Student: How does a binder grip an exposed strand edge, whose backbone needs hydrogen-bond partners, while also covering the mix of greasy and polar side chains beside it? That is the problem at this site on an acyl-CoA thioester hydrolase from Micrococcaceae.

The target sequence is: MITATIRPRIDDLGPAGHVHNTVLPAWFQEARHDLVEKFLTPQADNPLPLMIKEYTVTFHRELVLTPDVEIKIVVEKIGNSSFVLYEQAHQGGLLSCESRVVYIYVGSDNRPAPIPEDLRTYLKQHGAD

The starting minibinder, 92 residues long, is: GITTRAEFLFADPDHPAFERELRAMIDAGRAHGFTSEVRRDDDGRVHLFLEATTDDPRATPEDRLMIAFRIVDLAPTAARARITARMDFDYS

Backbone model:
Amino acid sequence: MITATIRPRIDDLGPAGHVHNTVLPAWFQEARHDLVEKFLTPQADNPLPLMIKEYTVTFHRELVLTPDVEIKIVVEKIGNSSFVLYEQAHQGGLLSCESRVVYIYVGSDNRPAPIPEDLRTYLKQHGAD
Amino acid sequence: GITTRAEFLFADPDHPAFERELRAMIDAGRAHGFTSEVRRDDDGRVHLFLEATTDDPRATPEDRLMIAFRIVDLAPTAARARITARMDFDYS
């Protein structure tokens, strides 16, 4: 499981004092950085061979300036060429936002390709129990 | 190009500001090239469907996600009702 603590900024707030919804994708993206970095292949024609197929997000509660936001990410499912991240944002012990991101691993032709075994093993290490 | 399909589910459409906020979301979507459809289900929930196709080679799914989240920000009172957004991306 990947965890991160995010301290909201004054500039993250809209006029009503709530965190803008556009900030949440950036927080999740920051939290999954190390996982996504494992897929980098700097010498390849496509150095990051991941495409987003589907993104689902549910907003349960507005996020506010305090307390800090706790991010949790697990690898929920691993297919032949795809995997699913389940992402949660908690504030004050309450689930405020959750999302699922479906990534497709692609070859040099941008078509689905089997996830390499070393990367598959890495994804399993972050799996749900 | 990228074809983006987004669905927004509003669990509690009874809020007095809901119709105004829904209209603002539809108008913002149109400004970004999204066509829209609204459906009401048997449970009284409302679904907003947005769809856009772009041939811009600079377009990314992340840019399309950002647009969709900005559209959701136009419904601050309806956002207190649970909103679920699902996006599918077709690449050509």

Tutor: All the complexes here are computer models, so the structures and binding outcomes are predicted rather than measured. At the start, the binder's fourth strand and the following loop run along target residues Lys53 to Phe59. Its second helix covers that strand's side chains and reaches target His20, Asn21, Thr22 and Pro25. Each variant is compared with its parent, the best design so far, and mutations are always in the binder.

Student: What about Val72→Met with Thr77→Ile? Val72, on the second helix, only grazes target Asn21 and Phe59, while Thr77 sits in a loop with no lasting contact.

Tutor: The pair is predicted to strengthen binding greatly, and this variant becomes the parent. Met72 rests against target Asn21 and Phe59, while Ile77 stays unengaged. The binder shifts, with its Ala81 replacing its Ile83 as the backbone partner of target Phe59. The longer methionine may fill a gap, but neither mutation can be credited alone.

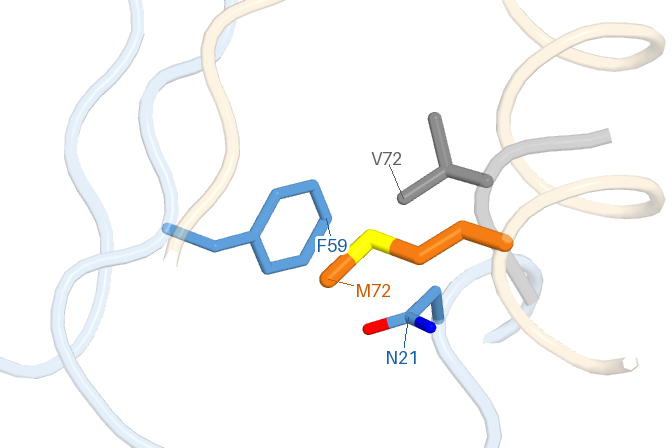
Val72→Met beside target Asn21 and Phe59, with the old side chain gray, the new one orange and target residues blue. Here and below, any dashes link polar atoms that lie close in one sampled model; the text goes by what most predictions agree on, which may be fewer bonds.

Student: Binder Pro61, early in that helix, touches target Ile52. What does Pro61→Val do?

Tutor: It is predicted to strengthen binding and is carried forward. Val61 reaches target Glu54 and Tyr55 as well as Ile52. This wider coverage probably outweighs the losses elsewhere, including a salt bridge from binder Arg86 to target Glu54.

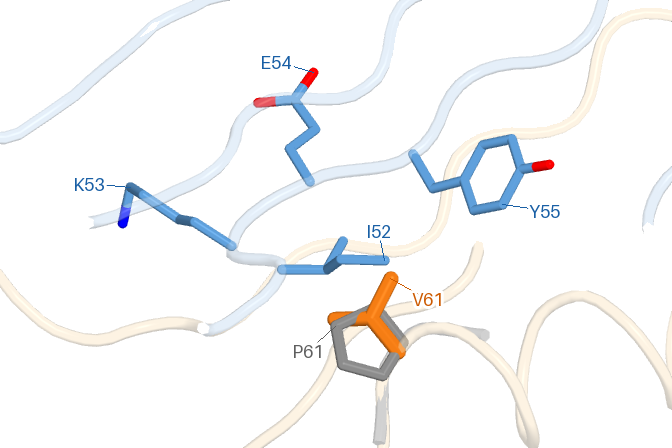
Pro61→Val with target Ile52, Lys53, Glu54 and Tyr55.

Student: And Tyr91→His, in the binder's tail, where the tyrosine leans on target Pro112?

Tutor: Predicted binding is about the same, so the parent stays. His91 has no persistent target contact, which suggests that the tyrosine's contact contributes little.

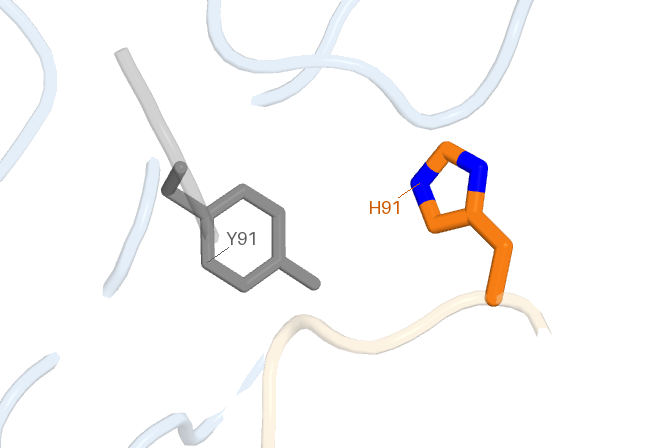
Tyr91→His, with the old binder laid onto the new pose and no target residue near enough to draw.

Student: Suppose Arg70→Gln comes with Ala81→Leu. Helix residue Arg70 brushes target Thr22, and strand residue Ala81 both lies against target Phe59 and hydrogen-bonds to its backbone.

Tutor: Together they are predicted to weaken binding greatly. Gln70 still brushes target Thr22, but Leu81 leaves target Phe59 and merely skims His60 as the strand pairing slips. Leucine may be too large for the alanine's place, though the variant does not separate the mutations.

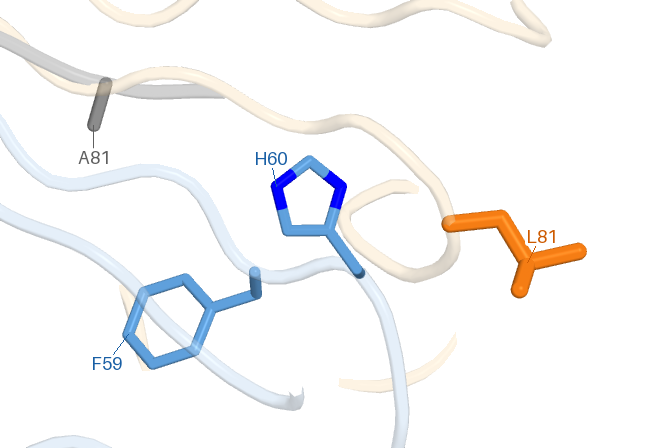
Ala81→Leu near target Phe59 and His60, with the old binder laid onto the new pose.

Student: How about Val61→Ile with Leu65→Trp, both on the helix? Val61 contacts target Ile52, Glu54 and Tyr55, and Leu65 meets the same tyrosine.

Tutor: This variant is predicted to weaken binding. Ile61 trades target Glu54 for Lys53, and Trp65 spreads over target Pro25, Tyr55, Val57 and Phe59. Meanwhile, binder Met66, Phe69 and Asp73 lose contacts. Perhaps the big indole gains its surface at its neighbors' expense, although this pair alone cannot establish that.

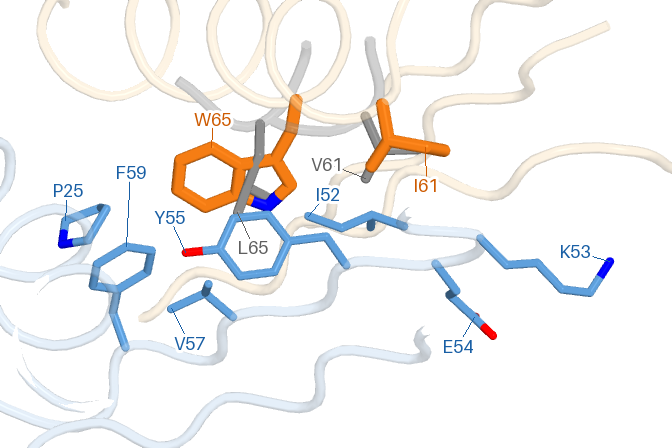
Val61→Ile and Leu65→Trp among target residues including Pro25, Ile52, Tyr55 and Phe59.

Student: On the binder's strand, Thr84 touches target Glu54 and Thr56, hydrogen-bonding to the latter. What happens with Thr84→Val?

Tutor: Binding is predicted to be essentially unchanged, and threonine stays. Valine keeps both neighbors without the hydrogen bond. It has nearly threonine's shape, so shape seems to matter more here than the hydroxyl.

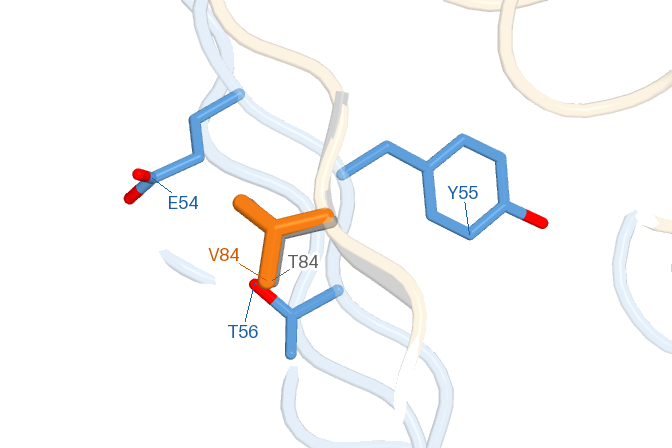
Thr84→Val with target Glu54, Tyr55 and Thr56.

Student: What of Arg82→Gln? That strand arginine lies along target Thr56 and hydrogen-bonds to target Thr58.

Tutor: The prediction is much the same as for the parent, which is retained. Gln82 preserves the hydrogen bond but gives up target Thr56. Apparently neither arginine's charge nor its reach is essential.

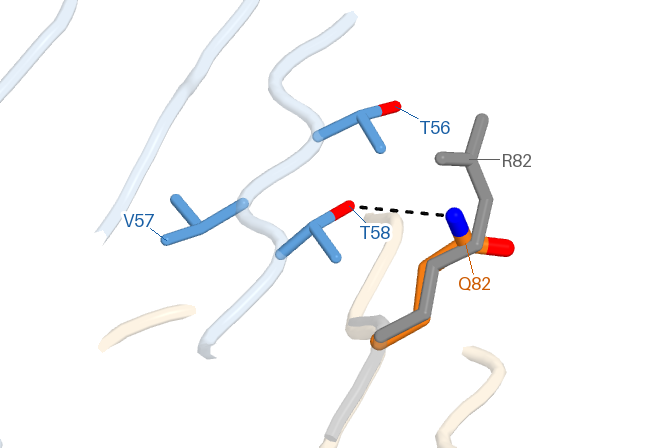
Arg82→Gln with target Thr56, Val57 and Thr58.

Student: The binder's terminal Ser92 makes only glancing contact with target Pro112. How does Ser92→Phe fare?

Tutor: It leaves predicted binding about level and is not adopted. The ring does find target Met51 and Val106, and binder Arg86 regains its salt bridge to target Glu54. The contacts don't explain why these additions bring no benefit.

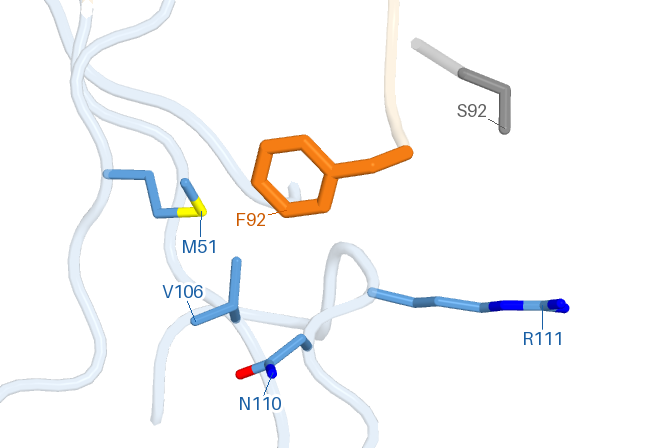
Ser92→Phe near target Met51, Val106, Asn110 and Arg111, with the old binder laid onto the new pose.

Student: Back at binder Thr84, with its hold on target Glu54 and Thr56, what does Thr84→Tyr do?

Tutor: Tyrosine is predicted to weaken binding. It touches and hydrogen-bonds to target Glu54 but loses Thr56 entirely. Since valine is tolerated, the position probably prefers a compact, branched side chain that sits against both neighbors across the strand pair.

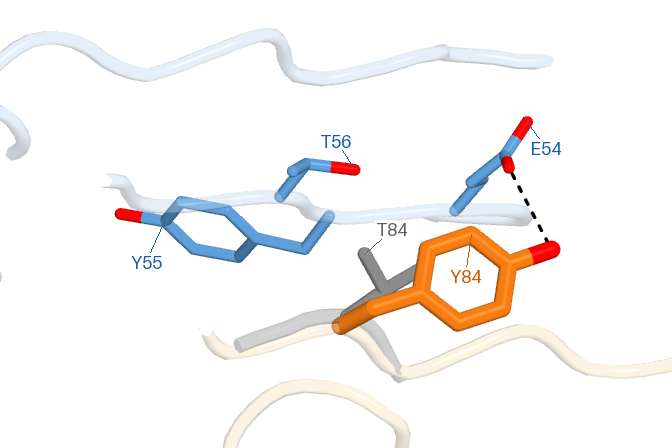
Thr84→Tyr with target Glu54, Tyr55 and Thr56.

Student: And Arg86→Lys, further along the strand, where the arginine rests against target Glu54?

Tutor: No real change in binding is predicted, so arginine remains. Lysine keeps the same contact, and one long, positive side chain seems able to stand in for the other.

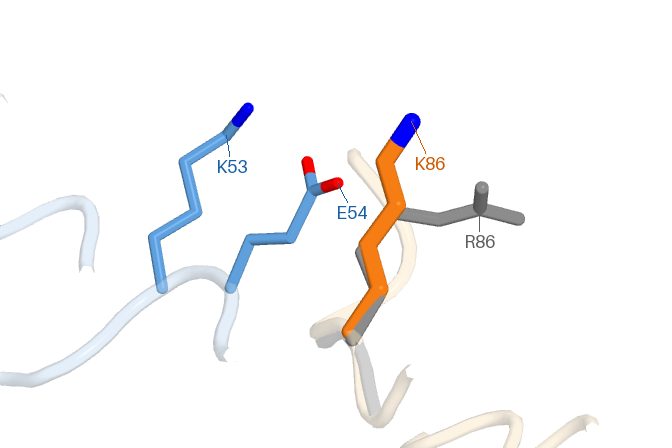
Arg86→Lys with target Lys53 and Glu54.

Student: What if Ala85→Ile accompanies Arg86→Glu? Ala85 pairs its backbone with target Tyr55, next to the arginine's contact with target Glu54.

Tutor: That combination is predicted to weaken binding. Ile85 keeps the backbone bond and Glu86 forms a salt bridge with target Lys53, but the binder's Val61 loses target Tyr55 and its Glu62 loses target Ile52. Either added bulk or reversed charge could be responsible. A new salt bridge need not improve the whole interface.

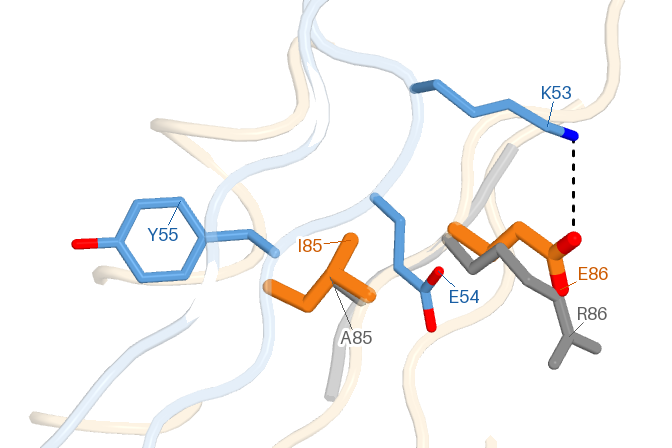
Ala85→Ile and Arg86→Glu with target Lys53, Glu54 and Tyr55.

Student: Consider Phe69→Trp with Ile83→Tyr. From the helix, Phe69 touches target Asn21, Thr22, Pro25, Val57 and Phe59, while Ile83 makes a backbone bond to target Val57.

Tutor: These are predicted to weaken binding sharply. Trp69 exchanges target Thr22 for Tyr55, and Tyr83 lies against target Phe59 and moves its backbone bond there. The binder shifts, shedding helix contacts with target Thr22 and Ile52. Crowding is plausible, but either enlarged residue could cause it.

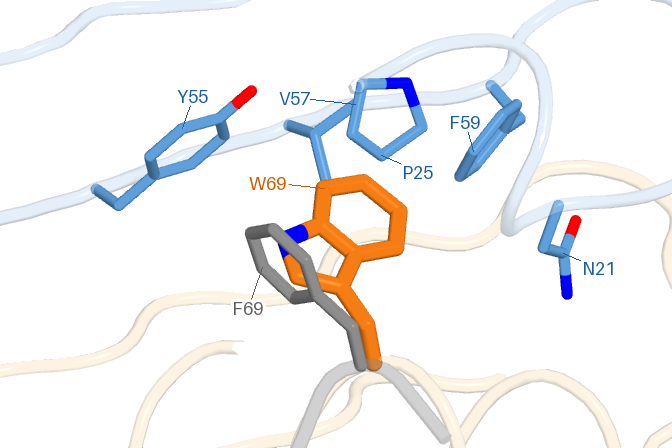
Phe69→Trp near target Asn21, Pro25, Tyr55, Val57 and Phe59, with the old binder laid onto the new pose.

Student: What does Val61→Ile do alone, given the valine's contacts with target Ile52, Glu54 and Tyr55?

Tutor: Predicted binding hardly moves, and valine stays. Ile61 still covers target Ile52 and Tyr55, so either branched side chain appears adequate. That points to Leu65→Trp as the likely burden in the earlier pair.

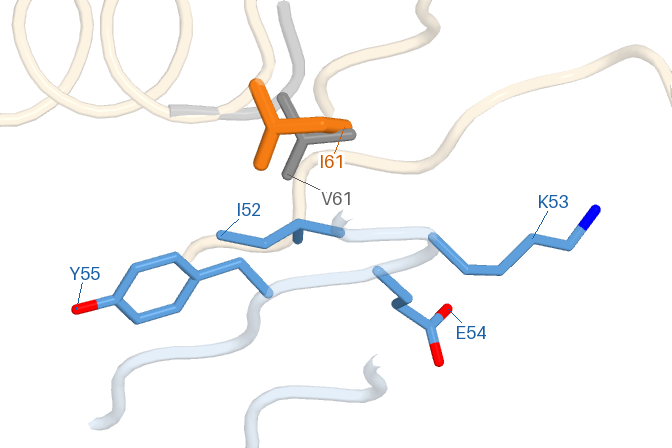
Val61→Ile with target Ile52, Lys53, Glu54 and Tyr55.

Student: And Phe69→Leu? The ring sits amid target Asn21, Thr22, Pro25, Val57 and Phe59.

Tutor: Leucine is predicted to strengthen binding, giving a new parent. It keeps those contacts except target Val57, which binder Leu65 takes over, and binder Asp73 gains a hydrogen bond to target Thr22. A smaller hydrophobic side chain may let the surrounding helix settle more snugly.

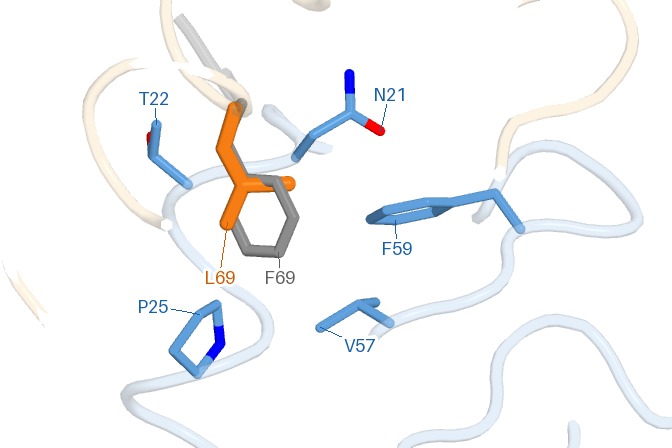
Phe69→Leu with target Asn21, Thr22, Pro25, Val57 and Phe59.

Student: With that leucine against target Asn21, Thr22, Pro25 and Phe59, what follows from Leu69→Lys?

Tutor: The mutation is predicted to weaken binding greatly. Lys69 touches target Asn21, Pro25, Val57 and Phe59, and the bond from binder Asp73 to target Thr22 disappears. The likely cost is taking a charge out of water and placing it in largely nonpolar surroundings without an acidic target partner.

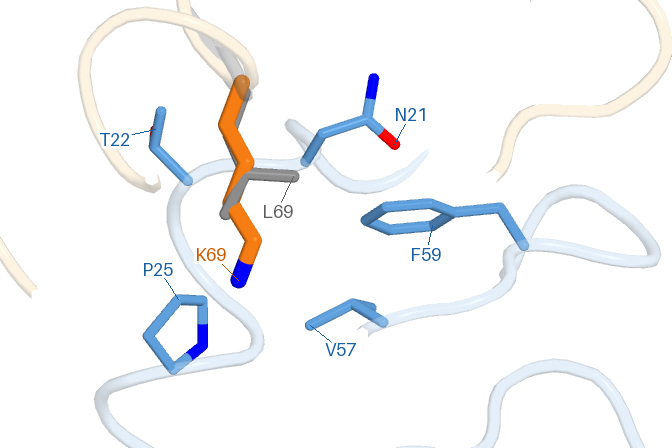
Leu69→Lys with target Asn21, Thr22, Pro25, Val57 and Phe59.

Student: What about Asp43→Arg, at a binder loop position that makes no regular contact with the target?

Tutor: It is predicted to leave binding about where it is, and is not kept. Arginine finds no partner either, so the charge reversal is probably too remote to matter.

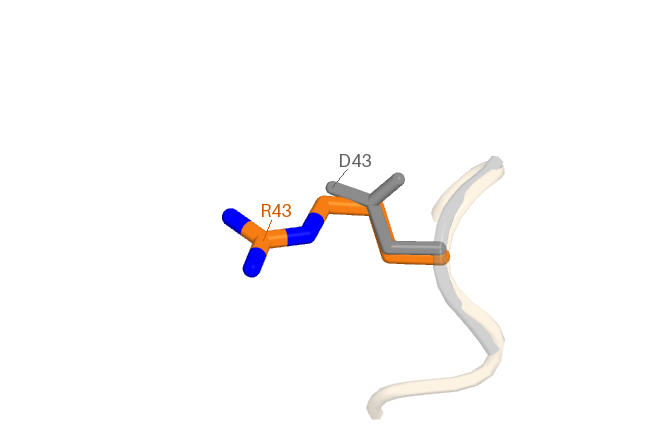
Asp43→Arg, with no target residue near enough to draw.

Student: Binder Ile83 pairs with target Val57 through its backbone. How does Ile83→Phe turn out?

Tutor: It is predicted to weaken binding severely. The backbone bond survives and the ring reaches target Phe59, but the binder's Leu65, Arg70 and Asp73 lose contact with target Val57, Thr22 and His20, respectively. The ring may wedge the helix away. That would also fit the earlier variant carrying tyrosine here.

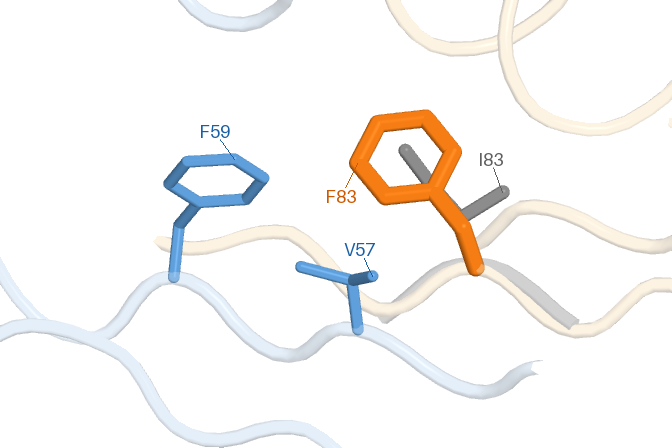
Ile83→Phe with target Val57 and Phe59.

Student: And Met72→Leu, where the methionine lies against target Asn21 and Phe59?

Tutor: The two are predicted to bind about equally, so methionine remains. Leucine reaches the same residues, suggesting that a medium-sized hydrophobic side chain suffices, with or without sulfur.

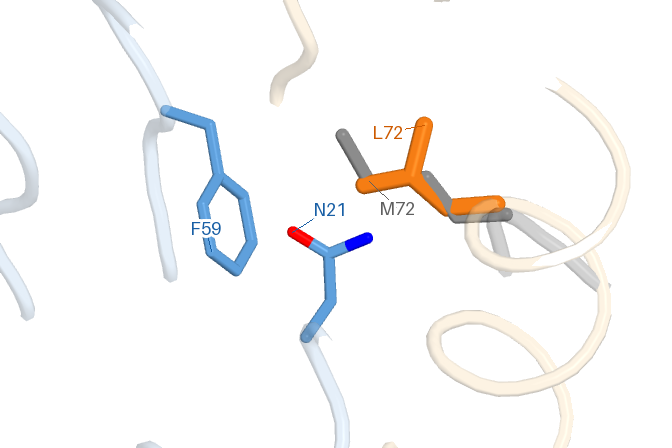
Met72→Leu with target Asn21 and Phe59.

Student: What happens with Ala79→Leu and Ala85→Leu, both on the strand? Ala79 just skims target His60, and Ala85 has its backbone bond to target Tyr55.

Tutor: This pair is predicted to weaken binding greatly. Leu79 meets target Phe59, while Leu85 contacts target Val57 and pairs with its backbone instead. As the strand slides, binder Val61 loses target Glu54 and Tyr55. The added bulk probably favors a different alignment, though neither mutation is isolated.

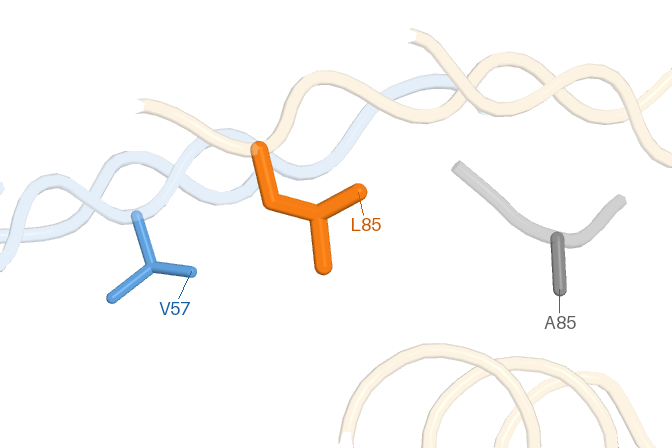
Ala85→Leu near target Val57, with the old binder laid onto the new pose.

Student: Which design comes out best overall?

Tutor: The one carrying Pro61→Val, Phe69→Leu, Val72→Met and Thr77→Ile, which together are predicted to strengthen binding greatly over the start.

Its sequence is: GITTRAEFLFADPDHPAFERELRAMIDAGRAHGFTSEVRRDDDGRVHLFLEATTDDPRATVEDRLMIALRIMDLAPIAARARITARMDFDYS

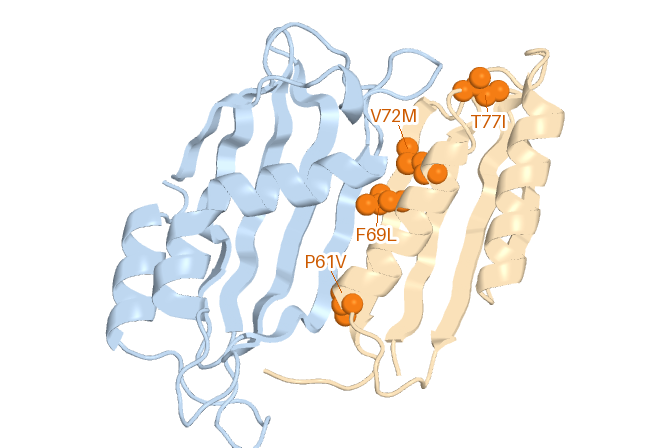
The whole final complex, with the target pale blue, the binder pale orange and side chains that differ from the start as orange spheres.

Student: So what does this target want from a binder?

Tutor: The predictions favor a paired strand with a closely fitted helix beside it. Binder Ala81, Ile83, Ala85 and Met87 make backbone bonds to target Phe59, Val57, Tyr55 and Lys53, respectively. On the helix, they favor moderate hydrophobic side chains: valine or isoleucine at 61, leucine at 65 and 69, and methionine or leucine at 72. Binder Asp73 supplies hydrogen bonds to target Asn21 and Thr22, though no variant tests it. Binder position 84 suits threonine or valine, while 82, 86 and the tail allow some latitude.

They disfavor lysine at binder position 69, aromatic rings at 83 and 84, and probably tryptophan at 65. Enlarging the strand's alanines also looks risky, although that evidence comes only from paired mutations. Above all, they argue against bulk that wins a local contact while displacing the helix or sliding the strand out of alignment.